Interviewer: What kind of surface does the binder cover?

Designer: A largely hydrophobic helix and the loops beside it, with several basic residues around the edge. The target is a flavodoxin-like domain-containing protein from Betaproteobacteria, and the binder is a 73-residue miniprotein with three helices.

Interviewer: The target sequence is: MKPILIFYASRDGQAERIAQTLAVHLNTWPVQLCDLKTPSAPTIPSAAIIVVASVRYGRHLPEAVQFFKQKTKQLAQTPLAIASVSLSARKGDGSPNGYLKKLIYQHQLSPFAALSIAGKLNYPHYGWLDKQIIRLIMRMTGGPSDGISCIEYTDWPQLTAFAQKITAHLRQDNADG

The starting binder is: SIPFYDRLSERNQDRYIRLLRQKMASEPARQLTALRQIRRLLKKNNAPAGVMAAINGIIRDVAKEVRAIRAAQ

Here is the predicted structure of the unmutated complex.
């Protein structure tokens, strides 16, 4: 049975937690988790590739962008799903937001499932300047700007539904071939 | 009500993000330059008083840091 490969790009650990939780939901398959900050990404045959990537200051983390640039052939030959983790996703219903749509367009990706899922606002974790900039961003976008709140916006039911969509897609592919 | 950021044109949203990225890897003096450009963008687009107060506070604190560094040289 071919494994599912889950690649993640995280700074504060929330995208890593999302990837780990997704691996548990998909444990019918062998699952391999890979941090995109490590030098080598697996190139083995897989049932699917799932990328869980954080957005920081309006762009997906560079290691995720680099992965899409370098792995064009592998991604064209393997079912792809993407989960984009951002604070702006707190306002949505899981449908791809502007950041995720731009990523898909710019890299000419064809994911069978795409999710924009909220991350975590954790003011105590930020350095002083980052905290002030995030306070400004949250004030501009109608979120908490107090500089002290710790709020997990992640909609875990959305992740469960995303996993079910992946499972259904891969079982349909197995039945056909 | 629609938040201020969402009322910005796509071009102005992109410019704001580029200016934020510029300040992330820069020394305090270069950060100050980028922050002043962000303030100019926000003012030109009629940002609410609370947003203007926030950017002004950030600029004040970074400017104080730049002055302290220059005084120590």
């Amino acid at each position: 049975m071919k494994p599912i490969l889950i690649f993640y790009a995280s700074r504060d650990g929330q995208a890593e937690r999302i990837a780990q939780t997704l691996a548990v939901h998909l444990n019918t398959w062998p699952v391999q988790l890979c941090d995109l900050k490590t030098p080598s990404a697996p190139t083995i045959p897989s049932a699917a590739i799932i990328v869980v990537a954080s957005v920081r200051y309006g762009r997906h983390l560079p290691e995720a962008v680099q992965f899409f640039k370098q792995k064009t052939k592998q991604l064209a030959q393997t079912p792809l799903a993407i989960a984009s983790v951002s604070l702006s996703a707190r306002k949505g219903d899981g449908s791809p937001n502007g950041y995720l749509k731009k990523l898909i367009y710019q890299h000419q990706l064809s994911p069978f499932a795409a999710l924009s899922i909220a991350g975590k606002l954790n003011y105590p974790h930020y350095g002083w300047l980052d905290k002030q900039i995030i306070r400004l961003i949250m004030r501009m976008t109608g979120g908490p700007s107090d500089g002290i709140s710790c709020i997990e916006y992640t909609d875990w039911p959305q992740l469960t539904a995303f996993a079910q969509k992946i499972t259904a897609h891969l079982r349909q592919d197995n039945a056909d071939g | 009500s629609i938040p201020f950021y969402d009322r910005l044109s796509e071009r102005n949203q992109d410019r704001y993000i580029r200016l934020l990225r510029q300040k992330m890897a820069s020394e305090p003096a270069r950060q100050l330059t980028a922050l002043r450009q962000i303030r100019r963008l926000l003012k030109k687009n009629n940002a609410p008083a609370g947003v203007m107060a926030a950017i002004n506070g950030i600029i004040r604190d970074v400017a104080k840091e730049v002055r302290a560094i220059r005084a120590a040289q």

How are the candidates judged?

Designer: Both the structures and the effect of each mutation come from computational predictions of the interface, so nothing here is measured. Each candidate makes one mutation in the best binder so far, called the template, and is compared with it.

Interviewer: Take Ile58Lys, in the binder's third helix. What happens?

Designer: Ile58 rests against the target's Gln132 and Leu136. Lysine there is predicted to impair binding, and the complex has no reliable modelled arrangement. A charged, flexible chain may be a poor substitute for a compact hydrophobic one against this helix.

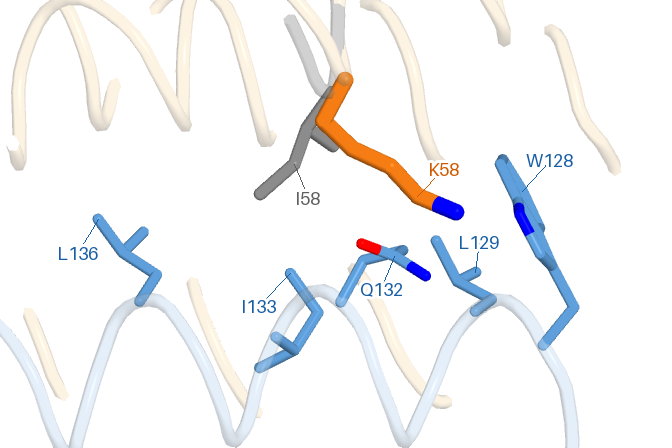
Ile58Lys laid onto the template's pose near target Gln132 and Leu136, with the old side chain gray, the new one orange and target residues blue. In every panel, a dashed line is a polar contact in that particular model; some don't hold up in repeat predictions, and the text doesn't count them.

Interviewer: What about Ile17Phe, in the first helix?

Designer: Ile17 lies on the target loop carrying Tyr57 and Gly58. This candidate is predicted to bind more tightly and becomes the template. Phenylalanine keeps those contacts and reaches target Ile137, while binder Arg21 gains a hydrogen bond to the backbone of target Tyr57. The larger ring probably bridges the space between loop and helix.

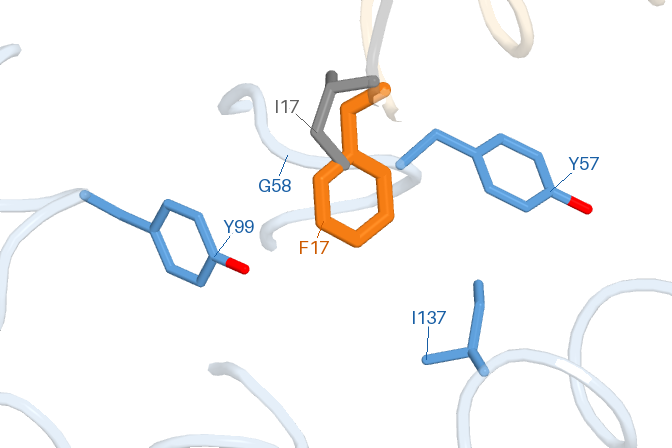
Ile17Phe with target Tyr57, Gly58, Tyr99 and Ile137.

Interviewer: And next door, Tyr16Arg?

Designer: Tyr16 covers the target's Leu136, Ile137 and Met140. Arginine is predicted to destabilize the complex severely, and no dependable pose emerges. Those target side chains are all nonpolar, so the likely cost is trading an aromatic face for a charge that they cannot compensate.

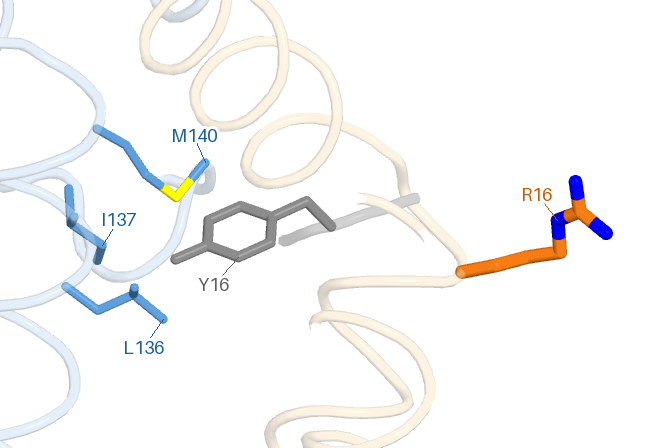
Tyr16Arg laid onto the template's pose, with target Leu136, Ile137 and Met140.

Interviewer: How does Asp14Gly fare?

Designer: In the template, this first-helix aspartate only grazes the target's Lys102. With glycine the modelled interaction gets weaker. The position no longer holds any steady contact. Losing a negative charge near the lysine may matter, as may glycine's tendency to loosen a helix.

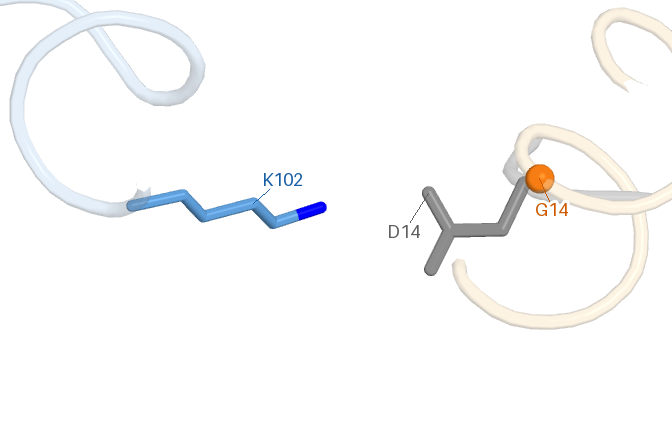
Asp14Gly beside target Lys102.

Interviewer: What does Leu35Trp do in the second helix?

Designer: Leu35 is just within reach of the target's Ile133. The mutation is predicted to be harmful, even though tryptophan makes fuller contact with that isoleucine. The contacts don't explain this, though the bulky double ring may be awkward to accommodate.

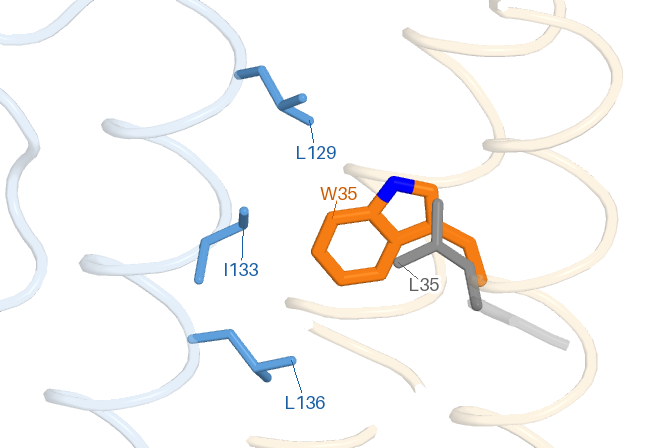
Leu35Trp with target Leu129, Ile133 and Leu136.

Interviewer: And Tyr5Ser, in the binder's N-terminal loop?

Designer: Tyr5 lies against the target's Met140 and Thr141, and its backbone forms a hydrogen bond with that of Met140. The serine candidate is predicted to bind far more weakly. It cannot be placed on the target with confidence, so the cause is unclear, and the missing ring need not be responsible.

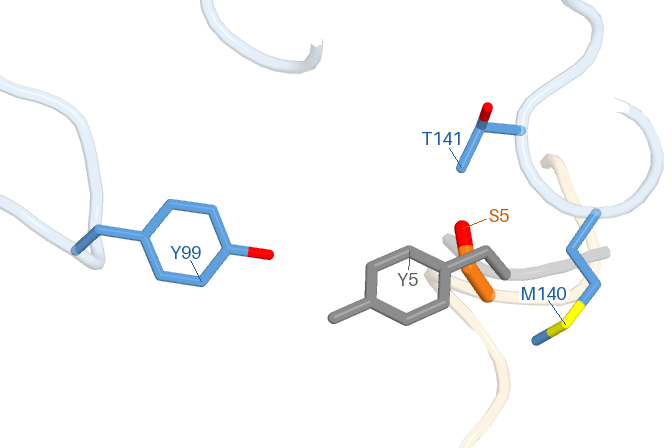
Tyr5Ser with target Tyr99, Met140 and Thr141.

Interviewer: What comes of Leu42Trp?

Designer: Leu42, in the second helix, touches the target's Met140. Tryptophan is predicted to impair binding. It reaches target Leu136 as well as Met140, but binder Val51 loses its contact with target Arg139. The extra bulk may push the neighboring helix out of place.

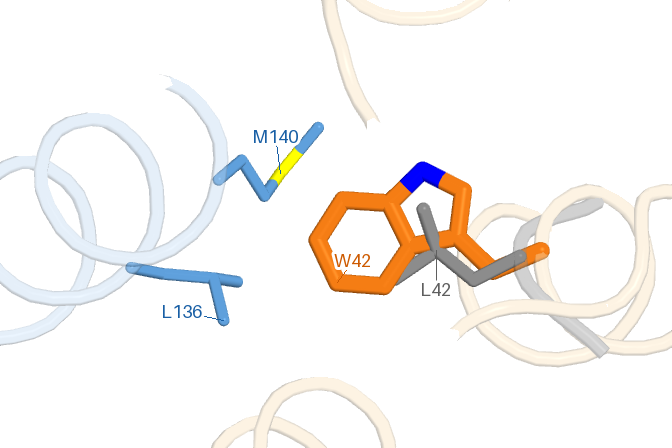
Leu42Trp with target Leu136 and Met140.

Interviewer: How about Ala54Ile, in the third helix?

Designer: Ala54 only brushes the target's Leu136 and Arg139. Isoleucine is predicted to improve binding greatly, and it joins Phe17 in the template. It sits firmly against target Arg135, Leu136 and Arg139, although binder Ile58 gives up its contact with Leu136. It probably fills space that alanine leaves empty. Arginine is charged at its tip, but its hydrocarbon stem can make a good partner for a nonpolar side chain.

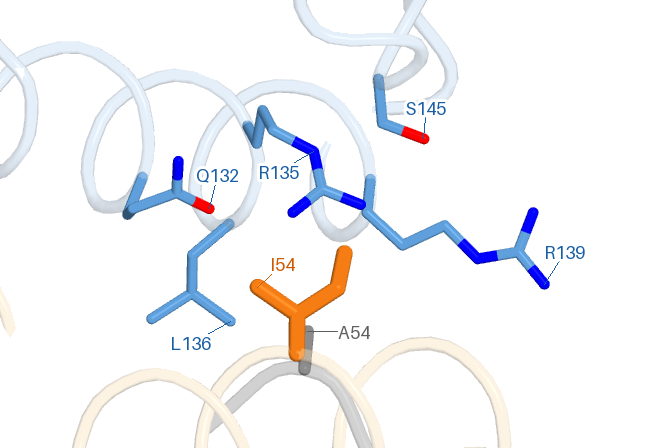
Ala54Ile with target Arg135, Leu136 and Arg139.

Interviewer: What is the effect of Ile58Pro on that template?

Designer: Ile58 now leans on just the target's Gln132. Proline is predicted to destabilize the complex. It touches target Trp128 and Gln132, but binder Ile55 parts from target Leu136, and binder Val62 from Trp128. Proline lacks the backbone hydrogen bond donor that a helix needs, so the losses on either side suggest a distorted third helix.

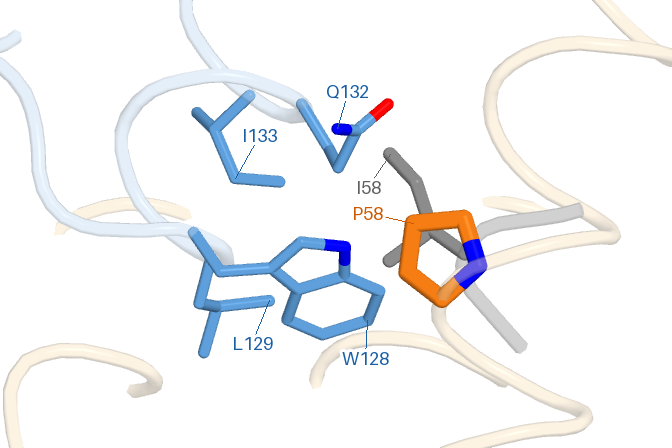
Ile58Pro with target Trp128, Leu129, Gln132 and Ile133.

Interviewer: And Met24Trp?

Designer: Met24 sits in the loop after the first helix, against the target's Tyr57. The swap is predicted to be harmless but brings no gain, so the template stays. Tryptophan finds no stable contact, which suggests that the methionine's contact contributes little.

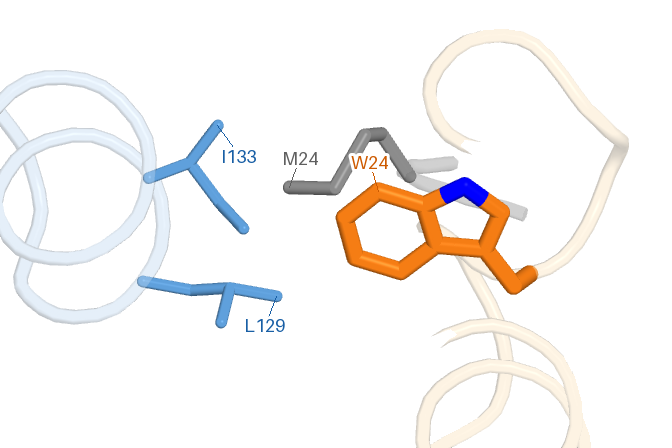
Met24Trp near target Leu129 and Ile133, with the template laid onto the candidate's pose.

Interviewer: What happens with Tyr16Phe?

Designer: The tyrosine still lies across the target's Leu136, Ile137 and Met140. With phenylalanine the modelled interaction gets stronger, and this candidate becomes the template. The ring touches the same residues, so the benefit plausibly comes from removing a polar hydroxyl from nonpolar surroundings. That reading also fits the result with arginine.

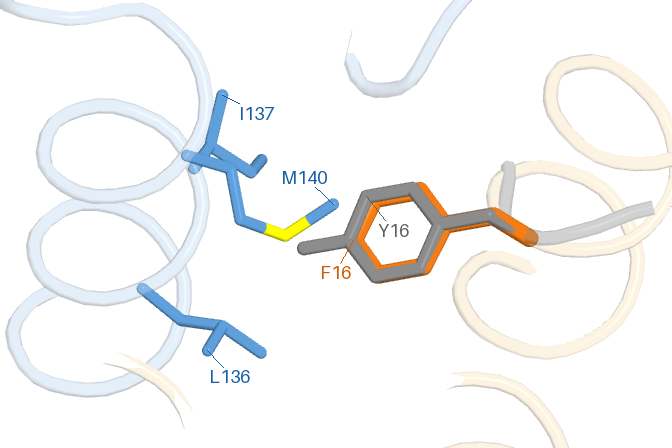
Tyr16Phe with target Leu136, Ile137 and Met140.

Interviewer: How does Val51Gly compare?

Designer: Val51, early in the third helix, meets the target's Arg139 and Met140. This candidate is predicted to bind more weakly. Glycine only skims target Leu136 and Arg139, and a new contact between binder Leu42 and that leucine does not make up the difference. Valine probably supplies both useful packing and a firmer helix.

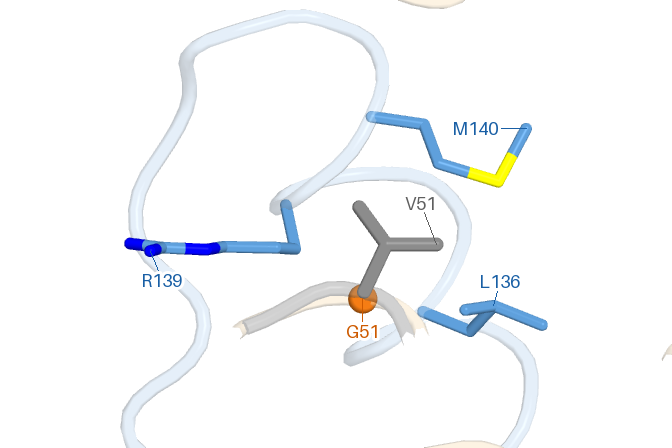
Val51Gly with target Leu136, Arg139 and Met140.

Interviewer: Back in the N-terminal loop, what about Tyr5Gly?

Designer: Tyr5 still contacts the target's Met140 and Thr141, with its backbone bonded to Met140. Predicted binding is about the same, and tyrosine stays in the template. Glycine keeps that hydrogen bond, although the side-chain packing goes and binder Phe4 loses its own backbone bond to Met140. The ring therefore seems dispensable here. The contacts don't explain why serine fares so differently, but that candidate has an earlier template, and glycine can adopt loop shapes that serine cannot easily take.

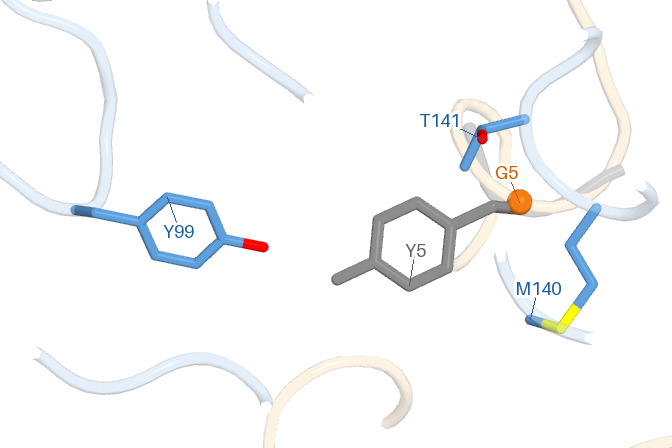
Tyr5Gly with target Tyr99, Met140 and Thr141.

Interviewer: And Asp61Glu, farther along the third helix?

Designer: Asp61 rests on the target's Trp128. The mutation is predicted to be neutral and is not kept. Glutamate preserves the charge and the contact, while binder Val62 slips away from Trp128 at no apparent cost.

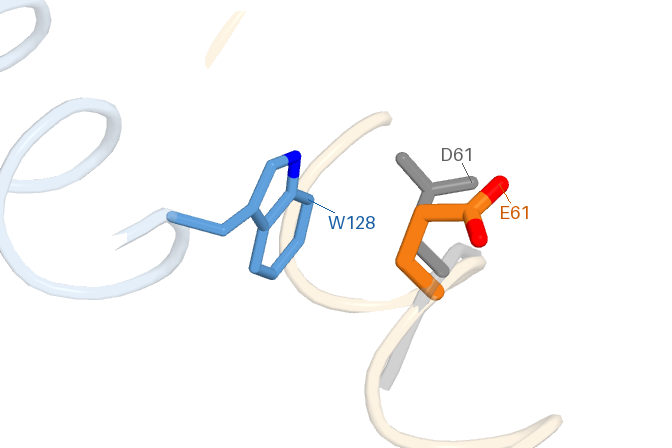
Asp61Glu beside target Trp128.

Interviewer: What does Leu35Phe do?

Designer: Leu35 has only its glancing contact with the target's Ile133. The modelled interaction hardly changes, so leucine remains. Phenylalanine settles against target Leu129 and Ile133, yet as with tryptophan, more contact brings no benefit. The site may have room for a single ring but not a double one.

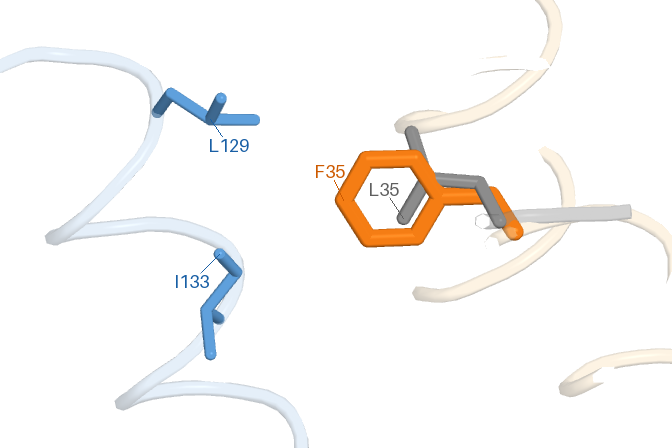
Leu35Phe with target Leu129 and Ile133.

Interviewer: How about Asp14Glu?

Designer: Asp14 lies at the fringe of the target's Lys102. Glutamate is predicted to leave binding much as it is, and the template is unchanged. It touches the lysine just as lightly. Unlike glycine, it keeps the negative charge and suits a helix, and either property could explain the difference.

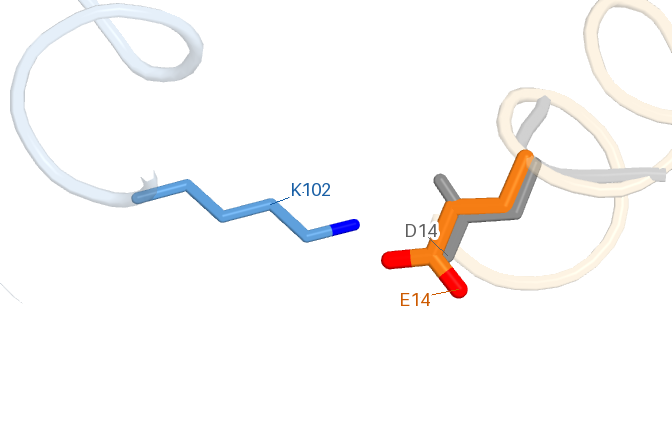
Asp14Glu beside target Lys102.

Interviewer: What is the outcome for Asp61Ala?

Designer: This again replaces the aspartate lying against the target's Trp128. Alanine is predicted to be harmless, with no advantage to carry forward. It still touches Trp128, and binder Val62 again loses that contact. Taken with glutamate, this suggests that neither charge nor length matters much here.

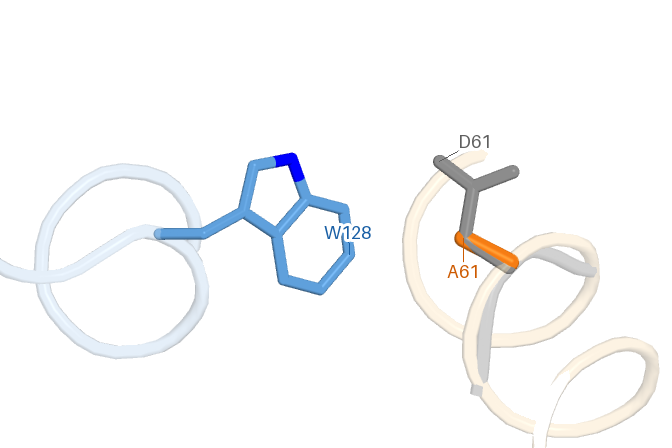
Asp61Ala beside target Trp128.

Interviewer: And Leu8Ile?

Designer: Leu8, in the N-terminal loop, scarcely reaches the target's Met140. The candidate is predicted to bind about as tightly as the template and does not replace it. Isoleucine makes no lasting contact, so the leucine's light touch probably counts for little.

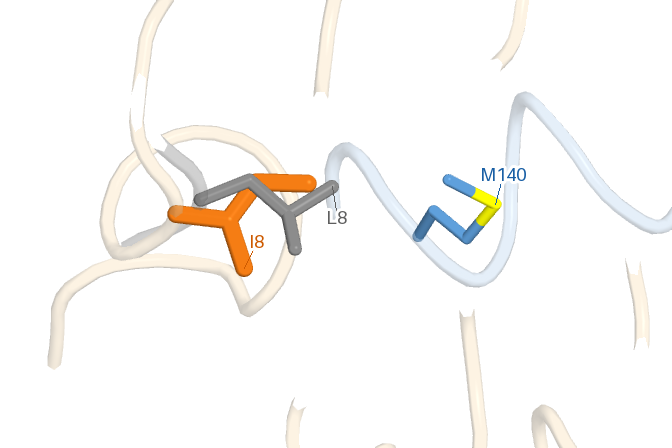
Leu8Ile near target Met140.

Interviewer: Which design comes out best overall?

Designer: The one carrying Tyr16Phe, Ile17Phe and Ala54Ile. It is predicted to bind far more tightly than the starting binder, and its interface is modelled with confidence.

Its sequence is: SIPFYDRLSERNQDRFFRLLRQKMASEPARQLTALRQIRRLLKKNNAPAGVMAIINGIIRDVAKEVRAIRAAQ

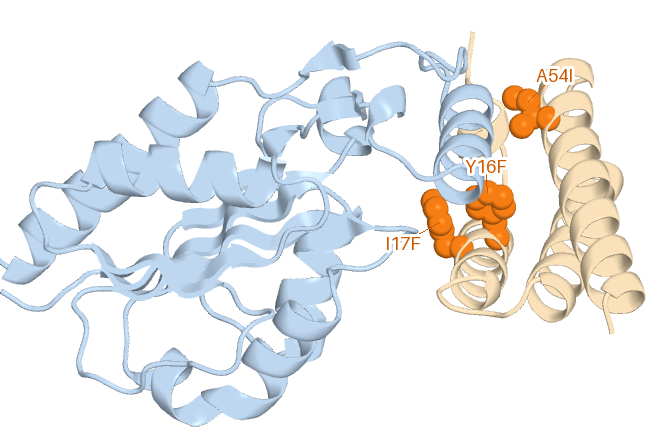
The whole final complex, with the target pale blue, the binder pale orange and the side chains of Tyr16Phe, Ile17Phe and Ala54Ile as orange spheres.

Interviewer: So what does this target want from a binder?

Designer: The predictions favor well-fitted nonpolar cover for the target's Leu136, Ile137 and Met140. On the binder's first helix, that means phenylalanine at position 16, with no hydroxyl or charge, and another at 17 to span from target Tyr57 and Gly58 to Ile137. On the third helix, they favor branched hydrophobic residues: isoleucine at 54 against target Arg135, Leu136 and Arg139, flanked by binder Val51 and Ile58.

Around that core, the favored design keeps leucine at binder position 42, an acidic residue at 14, and backbone hydrogen bonds from its N-terminal loop to target Met140. Binder positions 8, 24 and 61 tolerate the substitutions tried, while position 5 gives mixed results and calls for caution.

The predictions argue against positive charge at binder positions 16 and 58, glycine at helical positions 14 and 51, proline at 58, serine at 5, and tryptophan at 35 or 42. A larger side chain appears to help where it fills a gap, but touching more of the target is not enough by itself.